User: The target is a bacterial DNA mimic protein DMP19 C-terminal domain-containing protein.

Target sequence: MNFIDRALAQGEGLTPDDFLQAMADIYKEPQVWRELDRYPQYIQDVIYIIDYDTEVQMEGLDGCAASPRVEQYIQALLNCGAAAEAEILKRAGELSGPDYEDEAVDAEMDILCQQIALNQDYDAFWDLVRGYIERSRGD

Starting minibinder sequence: MKMTLSERFREALSVLAKFYKEYKEKTGKEKDGQETREEFLEYIAEIADEISAKKGNMSFLDVALLLKN

Here is the predicted structure of the unmutated complex.
């Protein structure tokens, strides 16, 4: 029984806050990445959102934009209602393409980094994710 | 003092980011982010398992906050 199964077994006995924090256990049980597609979409999205935030903190926005998971990050952000964040990450991915000069990339990437939720309203960001869990579980 | 959910994520993941930077410096693997990141996270999962075996089952966020100290 992995951490997702244990959280689901508690059902609504686990608050959305506690459920969201439990999904960070992907880093205790990384083998679960290979099974993730078998779970409801909102669970996959929450884990991708946590991983997005981790990647930004570990590698920066430019590193996150180069991740092989970037499309899953963008879609998860859209699904939870963080459309502005998804657009920032999508733009960061476009800046990594061959059509842009390195100096222009650096300047715009710095602007984008200042706009992400980690550097703006981080509480509101997690409120969106919590709300996504609430409406997905029982609404 | 109680931490909010966003405070827990910010603090725990900043600890993880700090350890990742140190891991890259010590192993000389600063060049390949994706492979190095995966190795690091597997190493962190092993540490989290060892701590959970000794102190009782702990969430990842609690493990990361414990490692801050």
């Amino acid at each position: 029984m992995n951490f997702i199964d244990r959280a689901l077994a508690q059902g609504e006995g686990l608050t959305p806050d506690d459920f969201l924090q439990a999904m960070a256990d992907i880093y205790k049980e990384p083998q679960v990445w290979r099974e993730l597609d078998r779970y409801p979409q909102y669970i996959q999205d929450v884990i991708y959102i946590i991983d997005y935030d981790t990647e930004v903190q570990m590698e920066g926005l430019d590193g996150c934009a180069a991740s092989p998971r970037v499309e899953q990050y963008i879609q998860a952000l859209l699904n939870c209602g963080a459309a502005a964040e998804a657009e920032i990450l999508k733009r960061a991915g476009e800046l990594s393409g061959p059509d842009y000069e390195d100096e222009a990339v650096d300047a715009e990437m710095d602007i984008l980094c200042q706009q992400i939720a980690l550097n703006q309203d981080y509480d509101a960001f997690w409120d969106l994710v919590r709300g996504y869990i609430e409406r997905s579980r029982g609404d | 003092m109680k931490m909010t959910l966003s405070e827990r994520f910010r603090e725990a993941l900043s600890v993880l980011a700090k350890f990742y930077k140190e891991y890259k410096e010590k192993t000389g693997k600063e060049k390949d982010g994706q492979e190095t990141r995966e190795e690091f996270l597997e190493y962190i999962a092993e540490i989290a398992d060892e701590i959970s075996a000794k102190k009782g089952n702990m969430s990842f966020l609690d493990v990361a906050l414990l490692l801050k100290n």

Expert: Every structure and outcome here comes from computational prediction rather than measurement.

User: What does p.Arg37Tyr + p.Phe40Leu + p.Asn57Gln do to the binder? On its second helix, Arg37 forms salt bridges with target Asp51 and Glu55, and Phe40 lies against target Met58. Its loop residue Asn57 hydrogen-bonds to target Lys28.

Expert: This mutant ranks far worse than its parent, the starting design, which stays in place. The binder shifts, Tyr37 ends up against target Lys28, and Leu40 and Gln57 find no steady partner. Losing the charge pairing may unseat the helix.

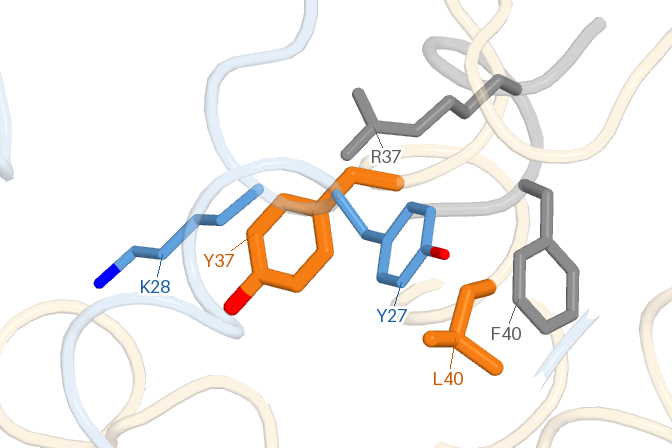
Binder p.Arg37Tyr + p.Phe40Leu near target Tyr27 and Lys28, with the old binder overlaid on the new pose, old side chains gray, new ones orange and target residues blue. Throughout, dashed lines are the polar contacts of just the one model drawn; the text follows the consensus of the predictions, so the two can differ.

User: How about p.Leu5Pro + p.Arg10Phe + p.Ala45Gly? On the binder's first helix, Leu5 touches target Asp17, Leu20, Gln21 and Trp126, while Arg10 meets target Tyr122 and hydrogen-bonds to the Leu118 backbone. On its second, Ala45 touches target Lys28 and Pro30.

Expert: It ranks much worse. Pro5 keeps only target Asp17, Phe10 rests on target Leu118 and Tyr122 without the hydrogen bond, and Gly45 hardly reaches the target. Proline and glycine may also destabilize their helices.

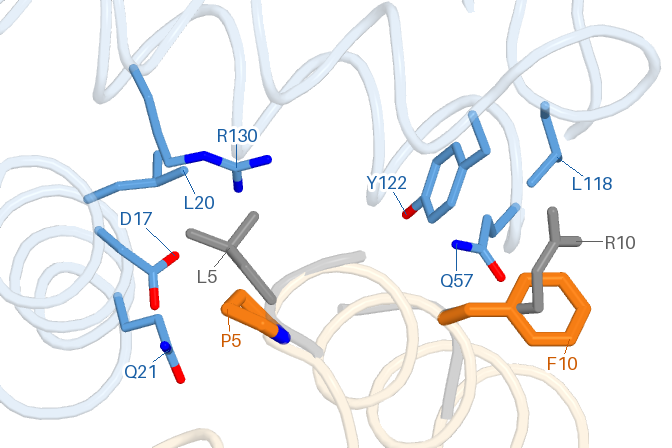
Binder p.Leu5Pro + p.Arg10Phe with target Asp17, Leu118 and Tyr122.

User: And p.Arg37Phe + p.Asp49Phe + p.Phe60Val? Binder Arg37 has its salt bridges, and Asp49 grazes target Lys28. Phe60, on the binder's third helix, contacts target Asp25, Tyr27 and Lys28.

Expert: The combination ranks far worse. Phe37 lies against target Thr54, Glu55 and Met58, Phe49 stays peripheral, and Val60 loses packing against target Asp25 but keeps a backbone hydrogen bond there. A neutral ring is probably a poor substitute for arginine beside acidic residues.

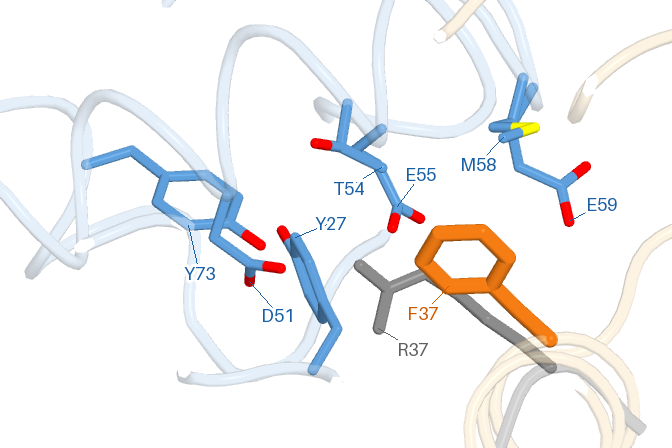
Binder p.Arg37Phe with target Asp51, Thr54, Glu55 and Met58.

User: What about p.Tyr20Phe + p.Gln34Ile + p.Ala45Asp? First-helix Tyr20 touches target Met58 and hydrogen-bonds to Glu59. Second-helix Gln34 meets target Pro68, and Ala45 meets target Lys28 and Pro30.

Expert: This ranks much worse than the parent. Phe20 keeps its packing but lacks the hydroxyl for the hydrogen bond, Ile34 adds target Arg69, and Asp45 loses target Pro30. The missing bond and aspartate's low helix propensity are both plausible causes.

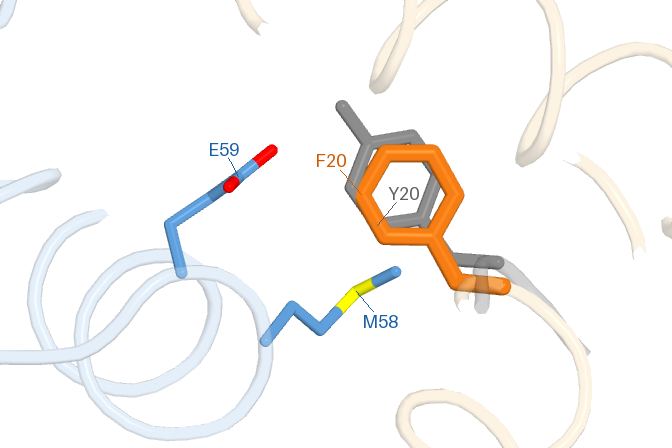
Binder p.Tyr20Phe beside target Met58 and Glu59.

User: What happens with p.Leu5Gln + p.Arg10Val + p.Gln34Ile? The old residues touch the target around Leu20, Tyr122 and Pro68, respectively.

Expert: The ranking is about unchanged, so the parent stays. Gln5 trades its packing for a backbone hydrogen bond to target Gln21, while Val10 and Ile34 still reach target Tyr122 and Pro68. New contacts elsewhere, including binder Leu13 against target Trp126, may offset the losses.

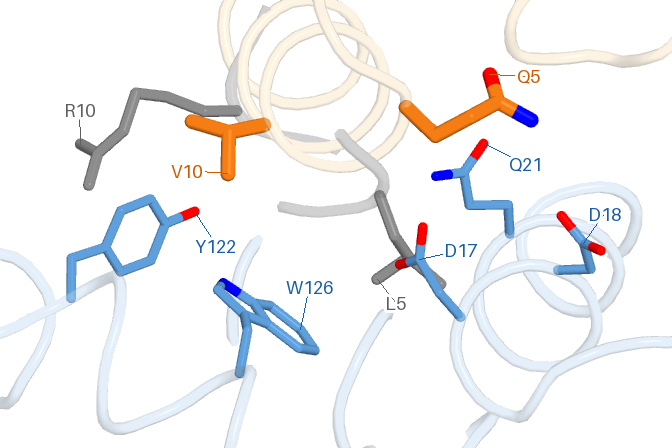
Binder p.Leu5Gln + p.Arg10Val near target Gln21 and Tyr122, with the old binder overlaid on the new pose.

User: How does p.Phe9Ile + p.Ala17Met + p.Leu61Gln fare? First-helix Phe9 sits among target Leu20, Gln21, Ile50, Tyr122 and Trp126. Binder Ala17 touches target Gln57 and Met58, and third-helix Leu61 touches target Gln21 and Ala24.

Expert: It ranks far worse. Of those target partners, Ile9 keeps only Trp126, Met17 only Met58 and Gln61 only Gln21. Isoleucine probably underfills the largely hydrophobic pocket, though the other mutations may contribute.

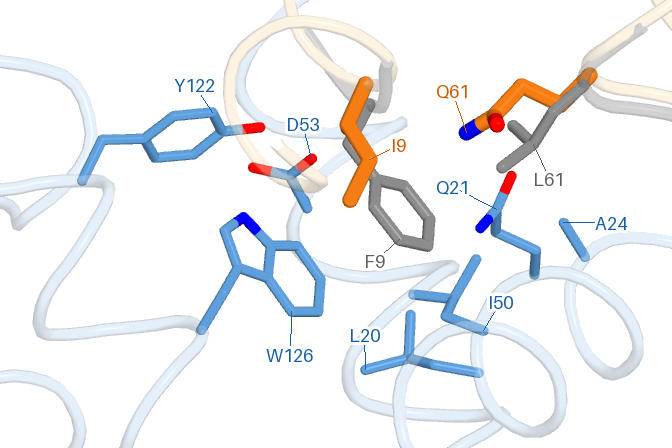
Binder p.Phe9Ile + p.Leu61Gln with target Leu20, Gln21, Ala24, Ile50 and Trp126.

User: And p.Leu5Ile + p.Ser14Ala + p.Leu41Phe? Binder Leu5 reaches target Leu20 and Trp126, Ser14 has a backbone hydrogen bond with target Gln57, and second-helix Leu41 leans on target Tyr27.

Expert: This one ranks roughly level with the parent and is not kept. Ile5 loses target Trp126, Ala14 only brushes target Gln57, and Phe41 spans target Tyr27 and Met58. The ring's extra packing may balance the losses.

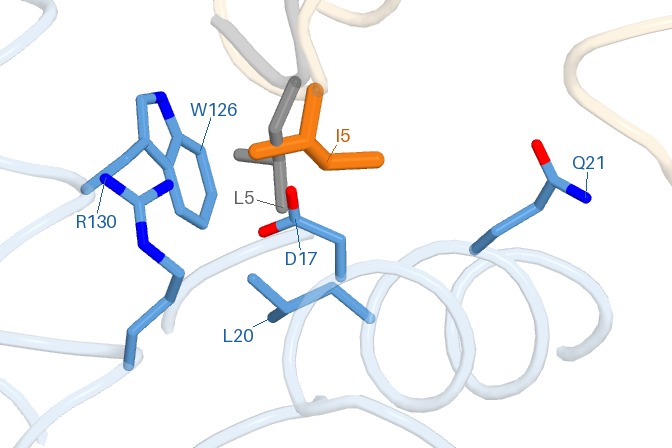
Binder p.Leu5Ile with target Asp17, Leu20, Gln21 and Trp126.

User: What of p.Gly33Ala + p.Phe40Tyr + p.Phe60Leu? The binder's loop residue Gly33 has no steady partner, its Phe40 touches target Met58, and its Phe60 covers target Asp25, Tyr27 and Lys28.

Expert: The mutant ranks worse. Ala33 grazes target Glu59, Tyr40 keeps target Met58, and Leu60 shifts some packing from target Asp25 to Ala24. These modest changes do not clearly explain the drop.

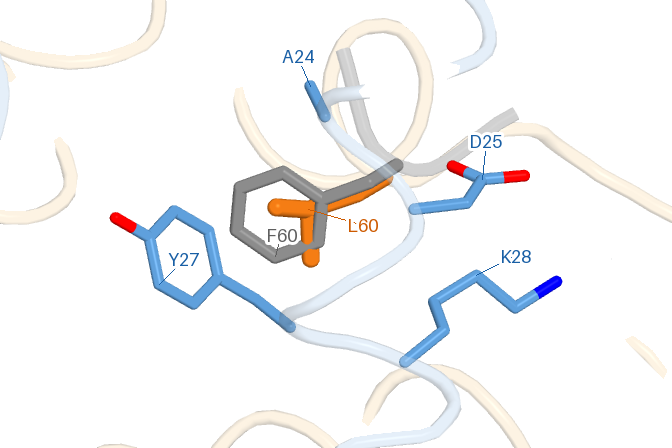
Binder p.Phe60Leu with target Ala24, Asp25, Tyr27 and Lys28.

User: How about p.Leu5Ile + p.Ser6Asp + p.Leu41Ile? The leucines contact the target around Leu20 and Tyr27, while first-helix Ser6 touches target Tyr122 and hydrogen-bonds to Asp123.

Expert: It ranks worse. Ile5 loses target Trp126, and Ile41 keeps target Tyr27. Asp6 gains a salt bridge with target Arg130 but sits close to the target's Asp17 and Asp123, so repulsion may outweigh that gain.

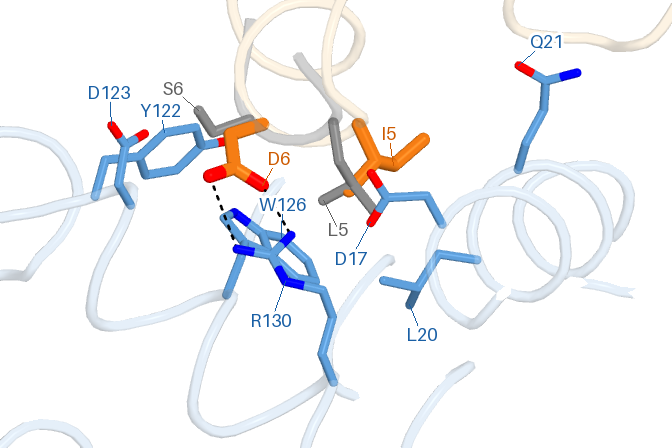
Binder p.Leu5Ile + p.Ser6Asp with target Asp17, Asp123 and Arg130.

User: What does p.Leu5Met + p.Lys26Glu + p.Gln34Phe do? Binder Leu5 touches target Asp17, Leu20, Gln21 and Trp126, first-helix Lys26 has no steady target contact, and Gln34 meets target Pro68.

Expert: It ranks better and becomes the parent. Met5 keeps those target partners except Trp126, Glu26 stays off the interface, and Phe34 covers target Pro68 and Arg69. Binder Glu38 also pairs with that arginine, although it nears target Asp51. Aromatic packing against the proline and arginine may help, but no single mutation can be credited.

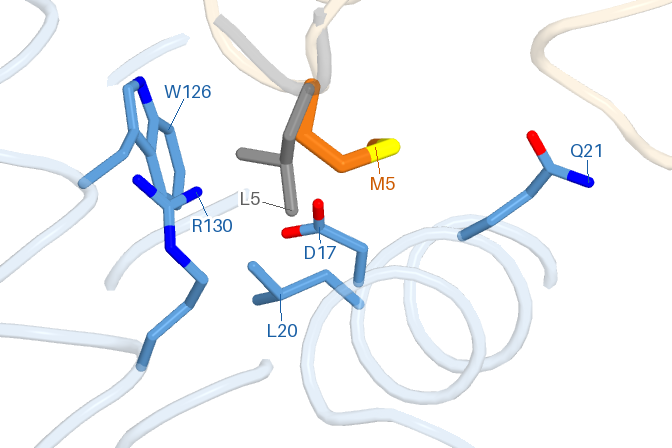
Binder p.Leu5Met with target Asp17, Leu20, Gln21 and Trp126.

User: And p.Met5Asp + p.Tyr20His + p.Phe34His? In this parent, Met5 lies by target Asp17, Leu20 and Gln21, Tyr20 bonds to target Glu59, and Phe34 covers target Pro68 and Arg69.

Expert: That mutant ranks far worse. Asp5 gives up the packing and sits near target Asp17 and Asp18. His20 preserves the hydrogen bond, while His34 loses target Arg69. Charge repulsion at binder position 5 is a likely contributor.

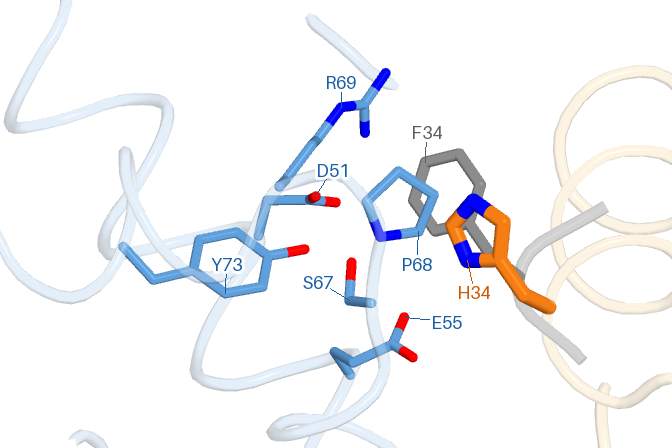
Binder p.Phe34His with target Ser67, Pro68 and Arg69.

User: What about p.Ser6Thr + p.Phe34His + p.Arg37Lys? The old residues engage target Tyr122 and Asp123, Pro68 and Arg69, and Asp51 and Glu55, respectively.

Expert: It ranks much worse. Thr6 preserves serine's contacts, His34 exchanges target Arg69 for Ser67 and a hydrogen bond to Glu55, and Lys37 bridges only to target Glu55. Reduced packing at 34 and the loss of arginine's broad charged group may both matter.

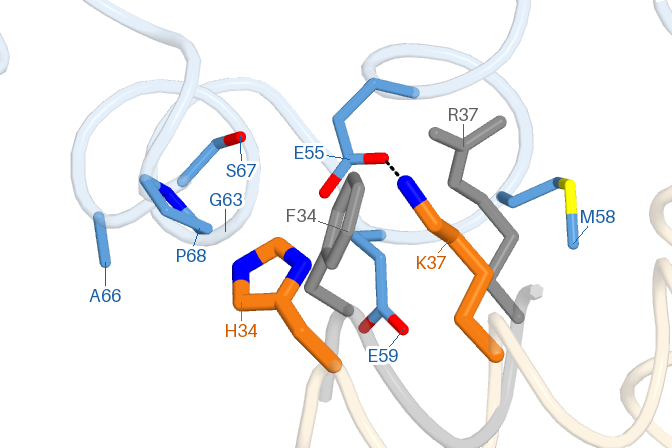
Binder p.Arg37Lys + p.Phe34His with target Glu55, Met58, Ser67 and Pro68.

User: How does p.Phe9Ile + p.Arg10Asn + p.Arg37Lys compare? Binder Phe9 fills its hydrophobic pocket, Arg10 bonds to the target's Leu118 backbone, and Arg37 pairs with target Asp51 and Glu55.

Expert: Against the parent, it ranks far worse. Ile9 retains only target Trp126, Asn10 bonds to target Gln57, and binder Phe34 loses its packing. Lys37 keeps both salt bridges here, so the underfilled pocket is a likelier cause than lost charge pairing.

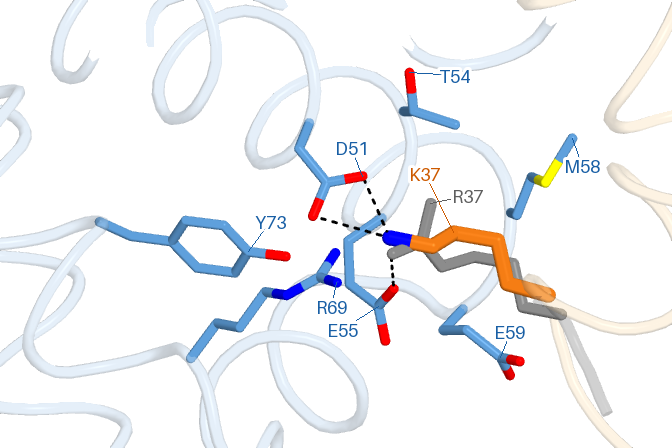
Binder p.Arg37Lys with target Asp51, Thr54, Glu55 and Met58.

User: And p.Arg10Lys + p.Arg37Glu + p.Phe40Ser? The arginines contact target Leu118 and Tyr122, and Asp51 and Glu55, respectively, while Phe40 rests on target Met58.

Expert: This ranks far worse, and the prediction cannot place the binder reliably. New contacts are therefore unknown, but glutamate facing an acidic patch would be expected to be repelled, and serine offers little hydrophobic surface.

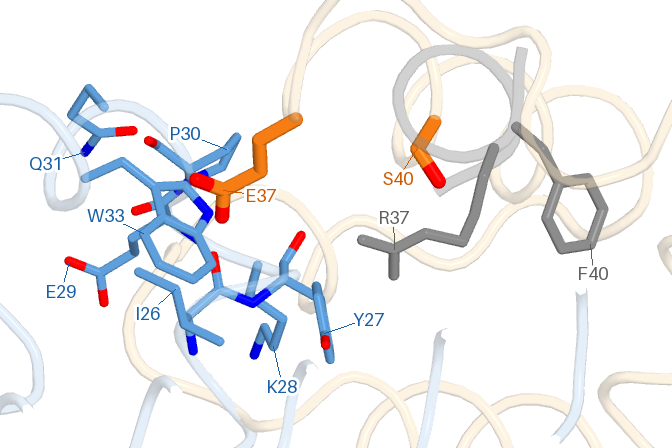
Binder p.Arg37Glu + p.Phe40Ser overlaid on the parent's pose, with target Tyr27, Lys28 and Pro30.

User: What happens with p.Met5Lys + p.Arg10Tyr + p.Ala48Glu? Binder Met5 sits by target Leu20, Arg10 by target Leu118 and Tyr122, and second-helix Ala48 against target Lys28.

Expert: The mutant ranks much worse. No trustworthy arrangement of the complex emerges, so contacts cannot explain the result.

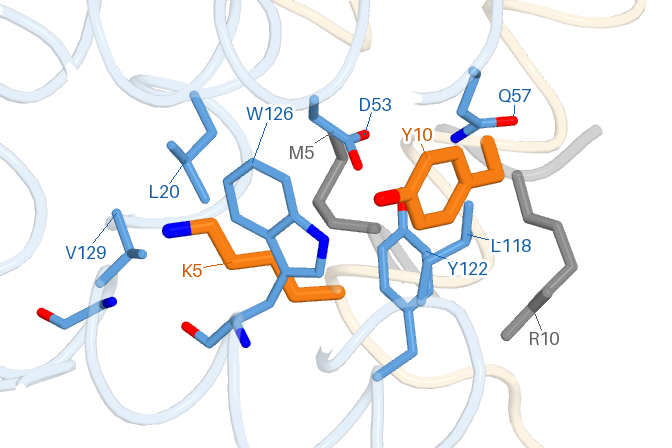
Binder p.Arg10Tyr + p.Met5Lys overlaid on the parent's pose, with target Leu20, Leu118, Tyr122 and Trp126.

User: What of p.Ser6Met + p.Phe9Lys + p.Arg37His? Binder Ser6 bonds to target Asp123, Phe9 contacts target Leu20, Ile50, Tyr122 and Trp126, and Arg37 bridges to target Asp51 and Glu55.

Expert: It ranks far worse. Met6 swaps its hydrogen bond for contact with target Trp126. Lys9 pairs with target Asp53 and bonds to target Thr54 and the Ile50 backbone, while His37 hydrogen-bonds to target Glu55. These polar contacts probably cannot repay the lost aromatic packing and arginine salt bridges.

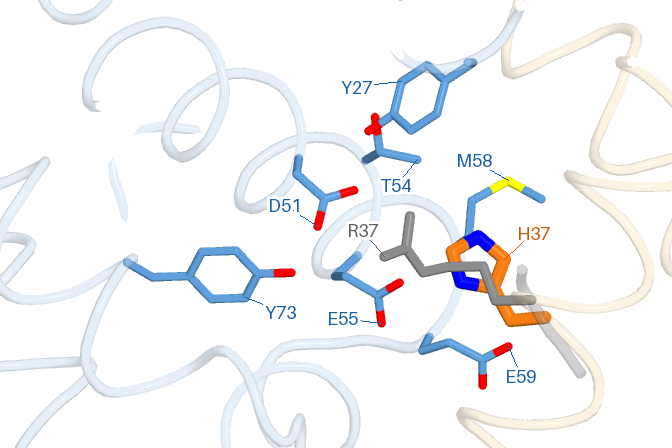
Binder p.Arg37His with target Asp51, Glu55, Met58 and Glu59.

User: How about p.Arg8Tyr + p.Phe34Trp + p.Leu41Tyr? First-helix Arg8 hydrogen-bonds to target Gln21, Phe34 covers target Pro68 and Arg69, and Leu41 touches target Tyr27.

Expert: Together they rank much worse. Each new residue keeps those partners, and Tyr41 adds target Met58 and a hydrogen bond to Glu55. Binder Arg37 switches a salt bridge from target Asp51 to Glu59, suggesting that the larger neighboring rings displace it.

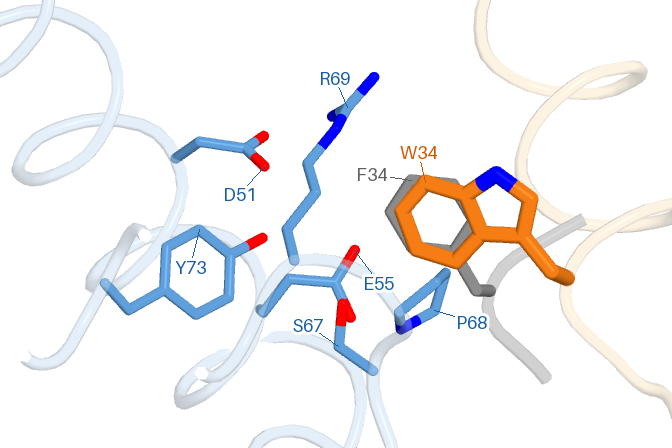
Binder p.Phe34Trp with target Asp51, Glu55, Pro68 and Arg69.

User: And p.Ser6Pro + p.Arg8Lys + p.Ser52Glu? Binder Ser6 touches target Tyr122 and bonds to Asp123, Arg8 bonds to target Gln21, and second-helix Ser52 only skims target Lys28 in this parent.

Expert: This mutant ranks better and takes over as the parent. Pro6 loses the hydrogen bond but nestles against target Tyr122, Asp123 and Trp126. Lys8 keeps the bond to target Gln21, and Glu52 forms a salt bridge with target Lys28. Proline is often tolerated near a helix's start, and its packing, the new charge pair or both may account for the gain.

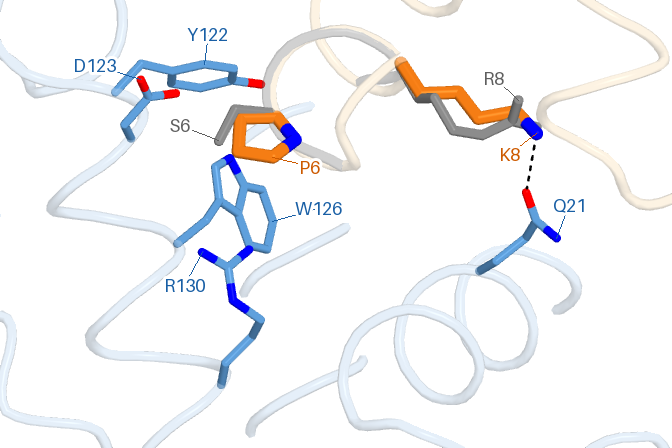
Binder p.Ser6Pro + p.Arg8Lys with target Gln21, Tyr122, Asp123 and Trp126.

User: What does p.Pro6Val + p.Ala48Thr + p.Asp62Asn do? Binder Pro6 has that packing, while Ala48 and third-helix Asp62 just brush target Lys28 and Gln21, respectively.

Expert: It ranks far worse and is dropped. The binder's placement is too uncertain to read contacts from. Losing proline's rigid ring might matter, but the other mutations could too.

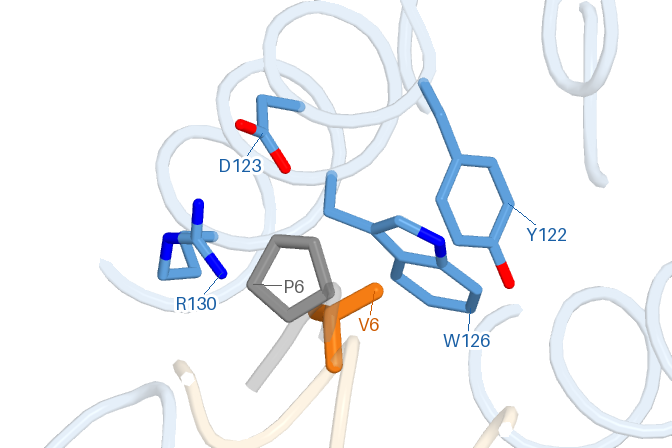
Binder p.Pro6Val with target Tyr122, Asp123 and Trp126.

User: Which design ranks best overall?

Expert: The best carries p.Leu5Met + p.Ser6Pro + p.Arg8Lys + p.Lys26Glu + p.Gln34Phe + p.Ser52Glu. It ranks better than the start, and its interface is predicted with confidence.

Final sequence: MKMTMPEKFREALSVLAKFYKEYKEETGKEKDGFETREEFLEYIAEIADEIEAKKGNMSFLDVALLLKN

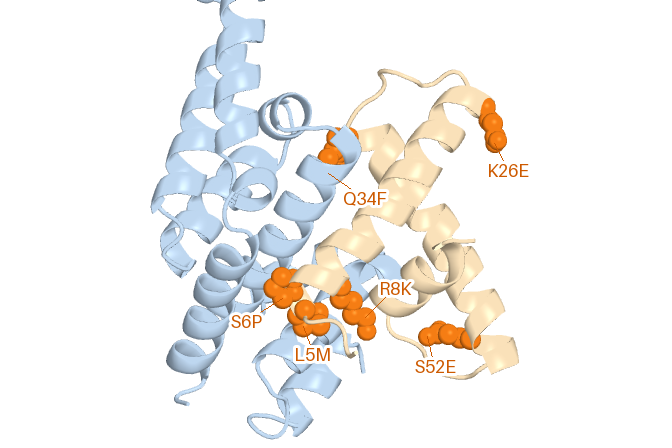
The whole final complex, with the target pale blue, the binder pale orange and side chains that differ from the start as orange spheres.

User: What does this target want from a binder?

Expert: The mutations come in groups, so each preference is an inference. The predictions favor phenylalanine at binder position 9, among target Leu20, Ile50 and Trp126, and arginine at 37, facing target Asp51 and Glu55. Every mutant replacing either ranks far worse, even with lysine at 37.

Around these, the favored design places binder Leu13 against target Asp53, Thr54 and Gln57, and surrounds target Met58 with binder Ala17, Tyr20 and Phe40, the tyrosine also bonding to target Glu59. Hydrophobic binder Leu41, Phe60 and Leu61 cover the target's surface from Gln21 to Lys28. The improvements include phenylalanine at 34 against target Pro68 and Arg69, proline at 6 against target Tyr122 and Trp126, and glutamate at 52 opposite target Lys28. Binder positions 5 and 10 allow some variety, since glutamine and valine there appear in a mutant that ranks level.

The predictions disfavor acidic residues at binder positions 5, 6 and 37, where the target is already negative, and a smaller or charged side chain at 9. They also caution against enlarging 34 and 41 together, where added contacts may come at the cost of moving the binder's Arg37.